# Mutations in a nanobody designed against SPINDLY

The target was UDP-N-acetylglucosamine--peptide N-acetylglucosaminyltransferase SPINDLY from Salvia splendens.

Target sequence: MYQKALKADPTYKLAAECLAIVLTDLGTSLKLAGNTQEGIQKYYEAVKIDPHYDPAYYNLGVVYSEMMQYDTTLNCYEKAAIERPMYVEAYCNMGVIYKNRGDLESAIAYV

Starting nanobody, numbered sequentially rather than by an antibody scheme: QVQLQESGGGLVQPGGSLRLSCAASGTIDDNYLMGWYRQAPGKERELVASIIVDVRLDYAESVEGRFTISRDNVKNTLYLQMNSLKPEDTAMYYCRDEPSGSWGQGTQVTVSS

Folding the sequences together gives this model.
Amino acid sequence: MYQKALKADPTYKLAAECLAIVLTDLGTSLKLAGNTQEGIQKYYEAVKIDPHYDPAYYNLGVVYSEMMQYDTTLNCYEKAAIERPMYVEAYCNMGVIYKNRGDLESAIAYV
Amino acid sequence: QVQLQESGGGLVQPGGSLRLSCAASGTIDDNYLMGWYRQAPGKERELVASIIVDVRLDYAESVEGRFTISRDNVKNTLYLQMNSLKPEDTAMYYCRDEPSGSWGQGTQVTVSS
Repeated sequence: MYQKALKADPTYKLAAECLAIVLTDLGTSLKLAGNTQEGIQKYYEAVKIDPHYDPAYYNLGVVYSEMMQYDTTLNCYEKAAIERPMYVEAYCNMGVIYKNRGDLESAIAYV
Repeated sequence: QVQLQESGGGLVQPGGSLRLSCAASGTIDDNYLMGWYRQAPGKERELVASIIVDVRLDYAESVEGRFTISRDNVKNTLYLQMNSLKPEDTAMYYCRDEPSGSWGQGTQVTVSS
């Protein structure tokens, strides 16, 4: 309720976008430093602040792919692609996962 | 670690409704992204609905408008309200806590004419 009213404010939207960028960058730094779970938490905090910030969804997909959690990877890449319809990297990576599962119909849909 | 327990599946006629529940262990901050998946006989497991920290709900096209995902943060319970059920919705339904990778044991939903 109160968050919807705040999100209508253009100043809040700009601030949220800036904070989401910072949180996502922090998440990547934590992941690269070996603190993968803390990095993931920062990506989710970025999504909480700006639900439309596609780089956070994409980076979640990357980290879950590195952990071989491919169901979660697909979930995250799909969300990134919803927010950014020409997200070639996300579509290509989803296609590879489906191909490796033998679901060629879905894999072709994302090429 | 997160433990998940699904319930609410059953046998239902086409057009009927079911409400699935998934009790999750841990705190609300540990369950940022949760999802409902289903696996029909002979098919791959597929994402049906997902929720991110109460701010984003996403649905597979095949269930959009018929299924509603929700979460009770006090009970730490994930729900899937399934309306207008069709025979193609027949599957084992699983909840998942995406950050931990944990799966529930699943609950069977059978829609038969």

All structures and binding outcomes below were predicted, not measured.

## The CDR loops along the target helices

Step 1. Under Y32->V and P99->N, predicted affinity fell sharply. In the parent, binder Y32 in CDR1 and P99 in CDR3 both rested against target Y44. The variant could not be placed reliably on the target. Removing both rings may have weakened this contact, but their effects could not be separated.

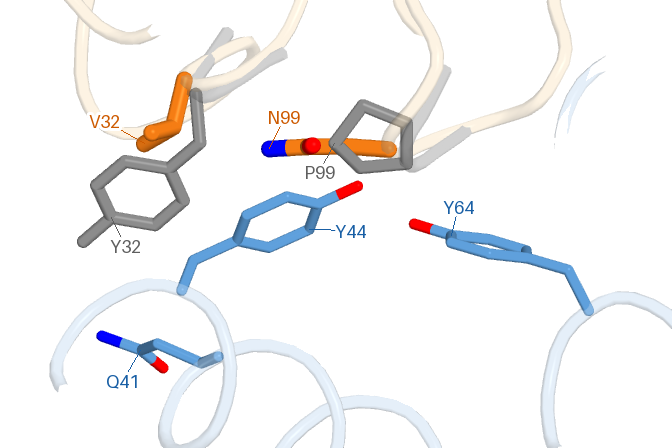
Y32->V and P99->N laid onto the parent pose near target Q41, Y44 and Y64, with old side chains gray, new ones orange and target residues blue. These views use one predicted model apiece and draw its polar contacts as dashes; the text follows the consensus of the predictions, so the two can differ.

Step 2. R56->K in CDR2 appeared to impair modelled binding and left the pose uncertain. Binder R56 had formed a salt bridge with target E83 and hydrogen bonds to target Y57 and the backbone of P51 and K79. Lysine retained the charge, so arginine's flat guanidinium group, with its several hydrogen-bond donors, probably mattered too.

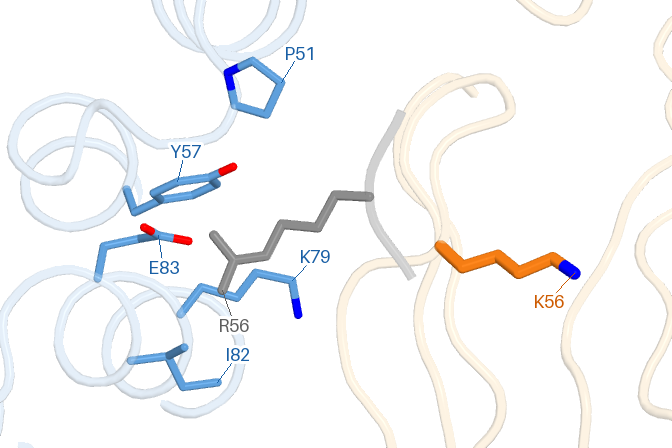
R56->K laid onto the parent pose beside target P51, Y57, K79 and E83.

Step 3. L33->I in CDR1 and E98->G in CDR3 together produced much tighter predicted binding than the parent. Binder I33 kept leucine's contacts with target Y44 and N75 and added a backbone hydrogen bond to Y44. Binder E98 had hydrogen-bonded to target T72 and N75, whereas G98 bonded only to T72, through its backbone. Binder S50 gained a hydrogen bond to target N75, suggesting that the glutamate's removal had freed this partner. Both mutations were carried forward.

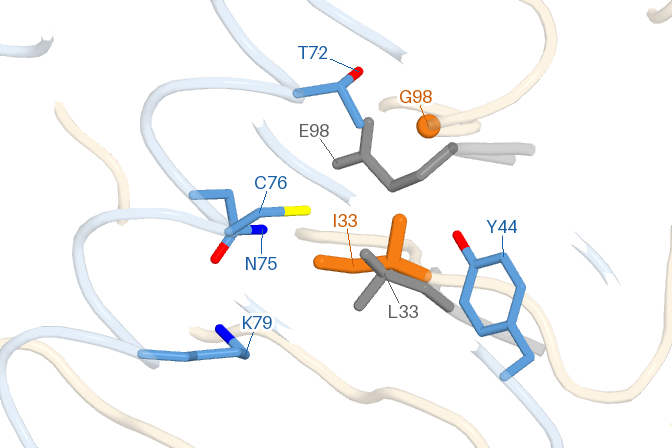
L33->I and E98->G with target Y44, T72, N75 and K79.

Step 4. G98->E was strongly detrimental to predicted binding. The pose shifted, and the restored glutamate touched target Y44 and hydrogen-bonded to N75 in place of glycine's bond to T72. Binder I33 and S50 both lost contact with target N75. This reversion showed that the modelled gain in step 3 depended on G98, although it left the contribution of I33 open.

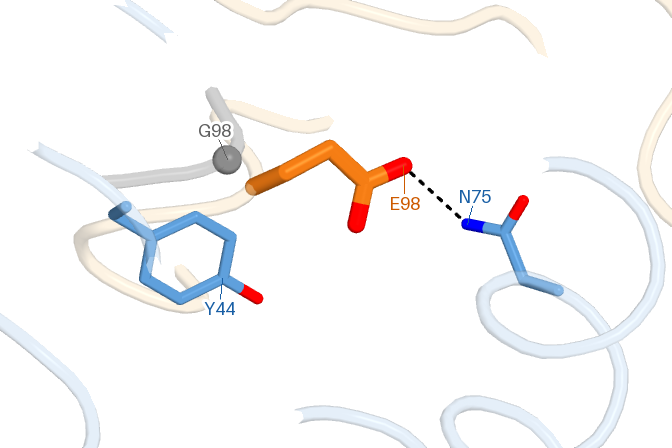
G98->E near target Y44 and N75, with the parent laid onto the new pose.

Step 5. With G98->D, computed binding also deteriorated greatly. Aspartate preserved the backbone bond to target T72 and added a hydrogen bond to N75, but binder I33, L47 and S50 all lost their contacts with that residue. Both acidic side chains thus seemed to engage target N75 at the expense of its other partners.

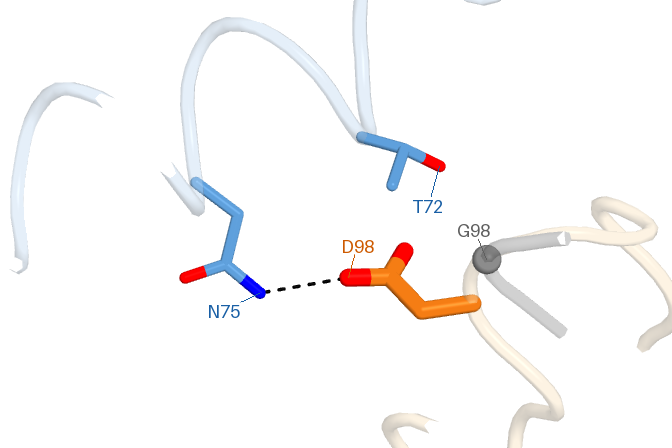
G98->D beside target T72 and N75.

Step 6. The interaction made by the variant with S50->L and P99->T lost much of the parent's predicted strength, and no dependable pose emerged. Binder S50 in CDR2 had hydrogen-bonded to target N75 and K79, while P99 had lain against target Y64. Leucine's side chain could not replace those bonds, a plausible cause, although threonine may have contributed.

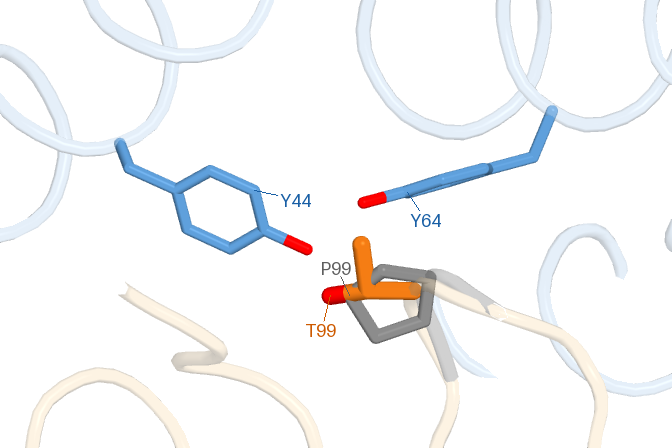
P99->T laid onto the parent pose near target Y44 and Y64.

Step 7. Under Y32->L and G98->F, expected affinity dropped steeply, and the binder's placement became uncertain. The pair removed an aromatic contact with target Y44 and put a bulky ring where glycine had approached target T72. Crowding at binder position 98 would fit the earlier results, but was not isolated here.

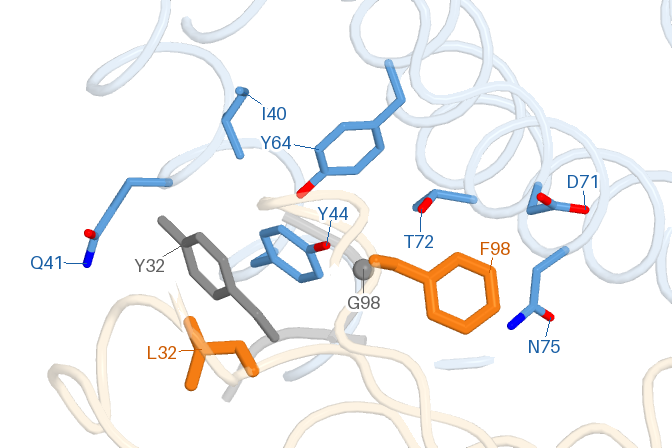
Y32->L and G98->F laid onto the parent pose near target Y44, Y64, T72 and N75.

Step 8. G101->R in CDR3 appeared to impair modelled binding severely, leaving no credible complex. Binder G101 had only grazed target Q69, so lost contacts did not explain the result. The loop may have needed glycine's small size or backbone freedom.

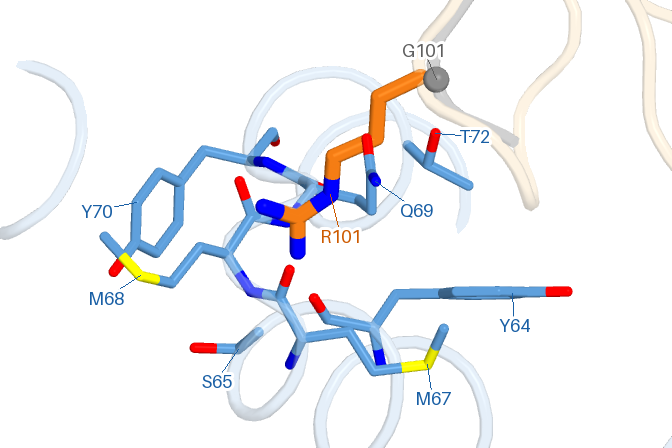
G101->R laid onto the parent pose near target Y64, M67, Q69 and T72.

Step 9. Y32->V with S100->V produced far looser predicted binding than the parent, again without a settled pose. Binder Y32 had leaned on target Y44, while S100 in CDR3 had merely brushed target Q69. The tyrosine contact was the more obvious loss, but either valine could have been responsible.

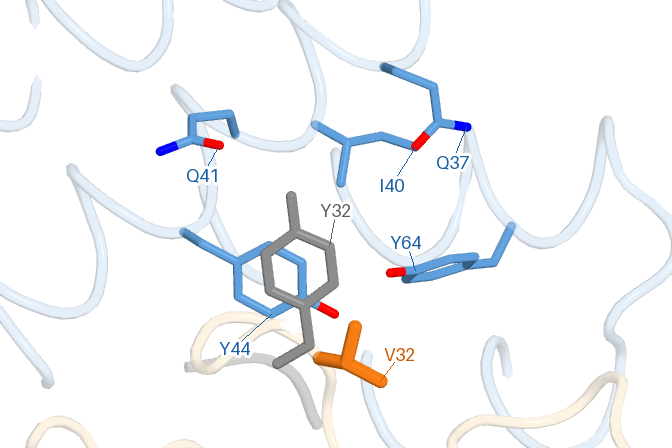
Y32->V laid onto the parent pose near target I40, Q41, Y44 and Y64.

Step 10. The combination of Y32->D and R56->G was highly detrimental to computed binding and gave no reliable pose. It replaced the ring beside target Y44 with a charge and removed the arginine that linked target P51, Y57, K79 and E83. Losing the arginine was a likely contributor, given step 2.

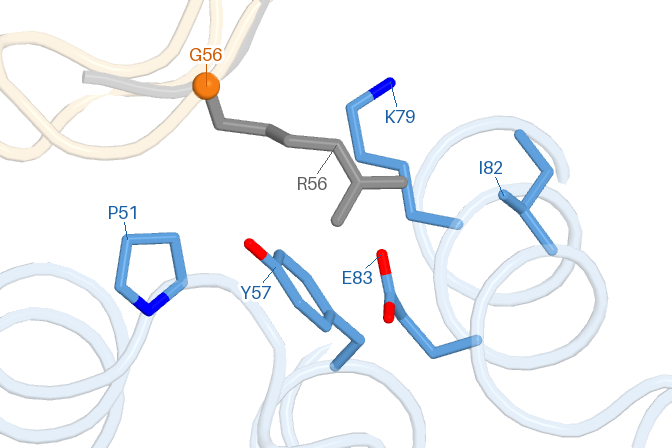
R56->G laid onto the parent pose beside target P51, Y57, K79 and E83.

## CDR2 and CDR3 around target Y44

Step 11. With I52->V in CDR2, predicted binding improved over the parent. Isoleucine had contacted target Y44, V47 and Y57, whereas the shorter valine contacted Y44 and K79. The site evidently accepted either branched hydrophobic residue, though the contacts did not explain the gain. V52 was carried forward.

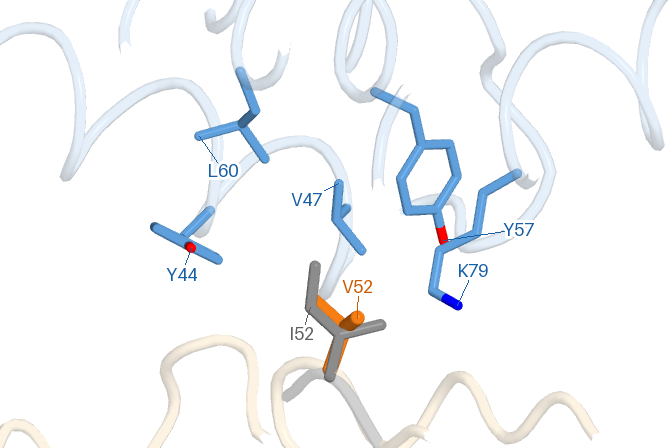
I52->V among target Y44, V47, Y57 and K79.

Step 12. The interaction made by the variant with V52->I and P99->S gained predicted strength over the parent. Binder I52 kept the contact with target Y44 and exchanged K79 for Y57. Binder P99 had sat against target Y64, while serine only skimmed Y44 and Y64. In CDR1, N31 replaced Y32 against target Y44, and I33 reached target T72 but lost its backbone bond to Y44.

Both mutations were carried forward. The new parent differed from the step 3 design only by P99->S, so the net gain across these two steps belonged to serine, perhaps through a less constrained CDR3.

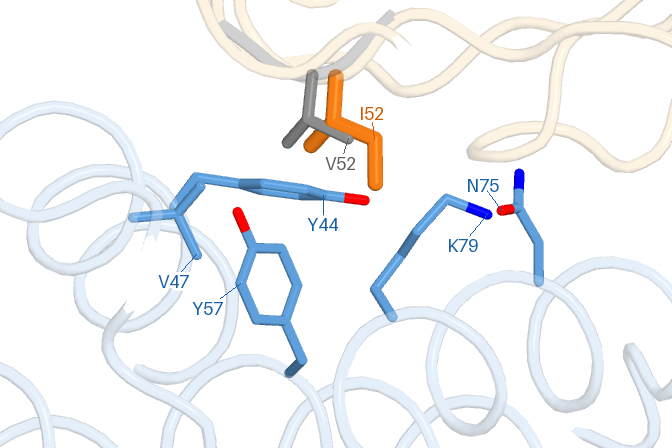
V52->I among target Y44, V47, Y57, N75 and K79.

Step 13. Under S99->G and G101->L, modelled affinity went down substantially. Binder position 99 lost its light contacts with target Y44 and Y64, while L101 settled against target Y64 and Q69. Binder Y32 regained target Y44, but N31 and I52 lost it, and I33 left target T72. The new leucine contacts apparently did not offset this rearrangement, which either mutation could have caused.

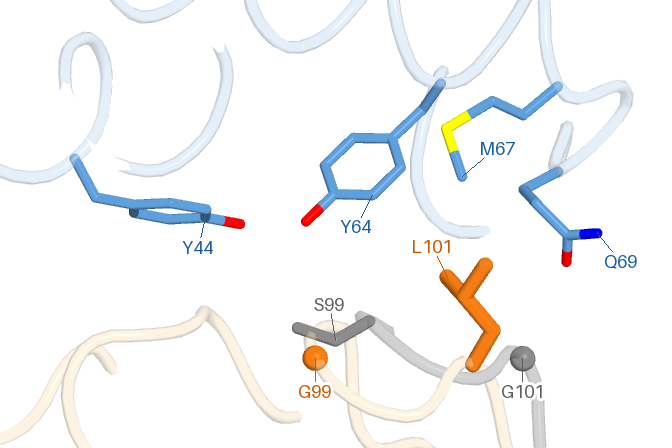
S99->G and G101->L near target Y44, Y64, M67 and Q69.

## Polar contacts of CDR2 and the edge of CDR3

Step 14. S50->Q appeared to impair predicted binding greatly, and the complex could not be modelled with confidence. Binder S50 had bridged target N75 and K79. Glutamine can also form hydrogen bonds, so the site probably required a short side chain as well as a polar one.

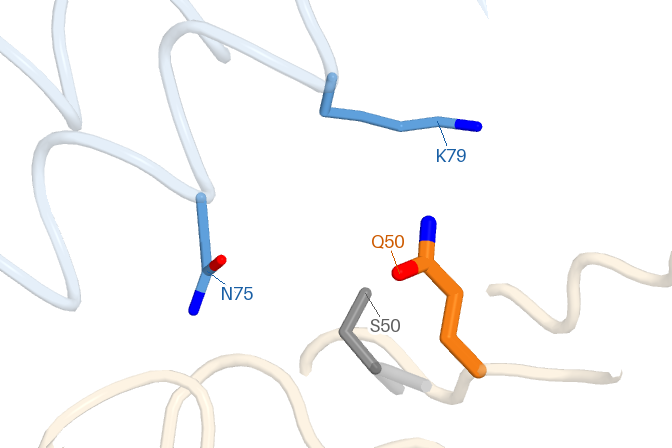
S50->Q beside target N75 and K79.

Step 15. S50->L with R56->D produced much looser computed binding than the parent and no trustworthy pose. Leucine removed the hydroxyl that had bonded to target N75 and K79, while aspartate replaced the salt-bridge partner of target E83 with a like charge. Either change could have accounted for the loss.

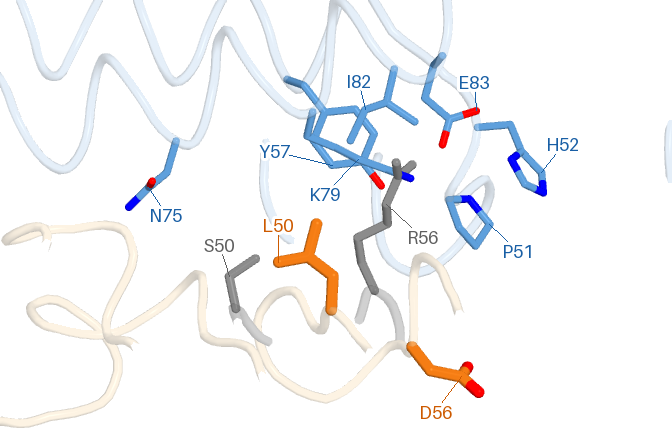
S50->L and R56->D near target P51, Y57, N75, K79 and E83.

Step 16. S100->T was essentially neutral for predicted binding. Both side chains made only glancing contact with target Q69, and binder Y32 replaced N31 against target Y44. This peripheral position seemed to tolerate an added methyl group, and the parent was retained.

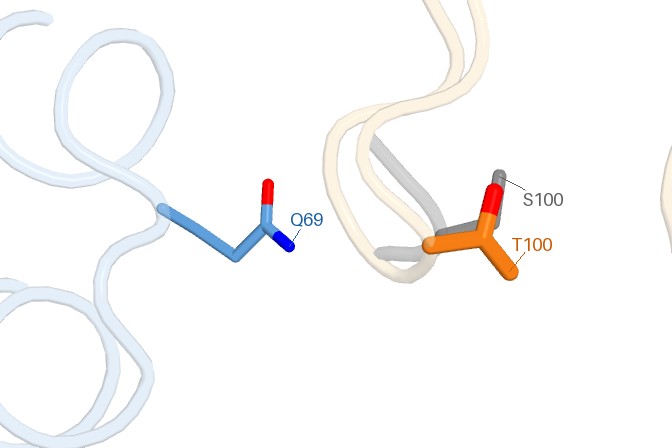
S100->T beside target Q69.

## The resulting interface

The best design came from step 12 and carried L33->I, E98->G and P99->S. It had a confidently modelled interface and was predicted to bind far better than the starting nanobody.

Final sequence: QVQLQESGGGLVQPGGSLRLSCAASGTIDDNYIMGWYRQAPGKERELVASIIVDVRLDYAESVEGRFTISRDNVKNTLYLQMNSLKPEDTAMYYCRDGSSGSWGQGTQVTVSS

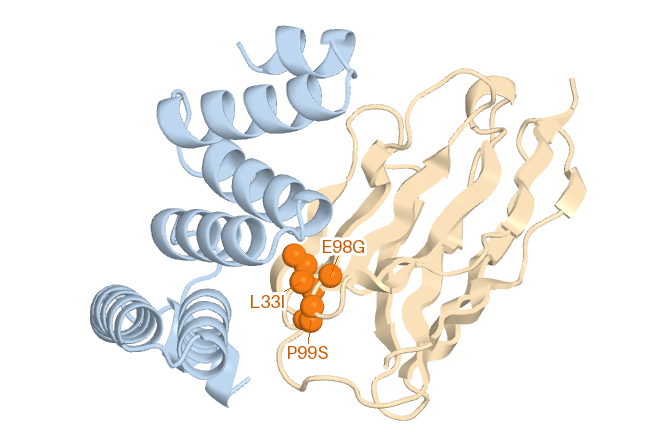
The final complex, with the target pale blue, the binder pale orange and side chains that differ from the start as orange spheres.

The predictions favored a binder that covered target Y44 with the branched hydrophobic side chains of I33, I52 and V53, assisted by N31. Valine also suited binder position 52. On the polar part of the site, they favored a small hydroxyl at binder position 50 for target N75 and K79, and arginine at 56 for target E83 and the P51 backbone. Binder R96 and W103 lay against target D71, although neither was varied.

In CDR3, the models preferred glycine at 98, with its backbone bonded to target T72, serine over proline at 99, serine or threonine at 100, and glycine at 101. They argued against acidic residues at binder position 98, longer side chains at 50, even lysine at 56, and bulky residues at 101. Replacing binder Y32 also warranted caution: every such variant fared much worse in prediction, although each carried a second mutation.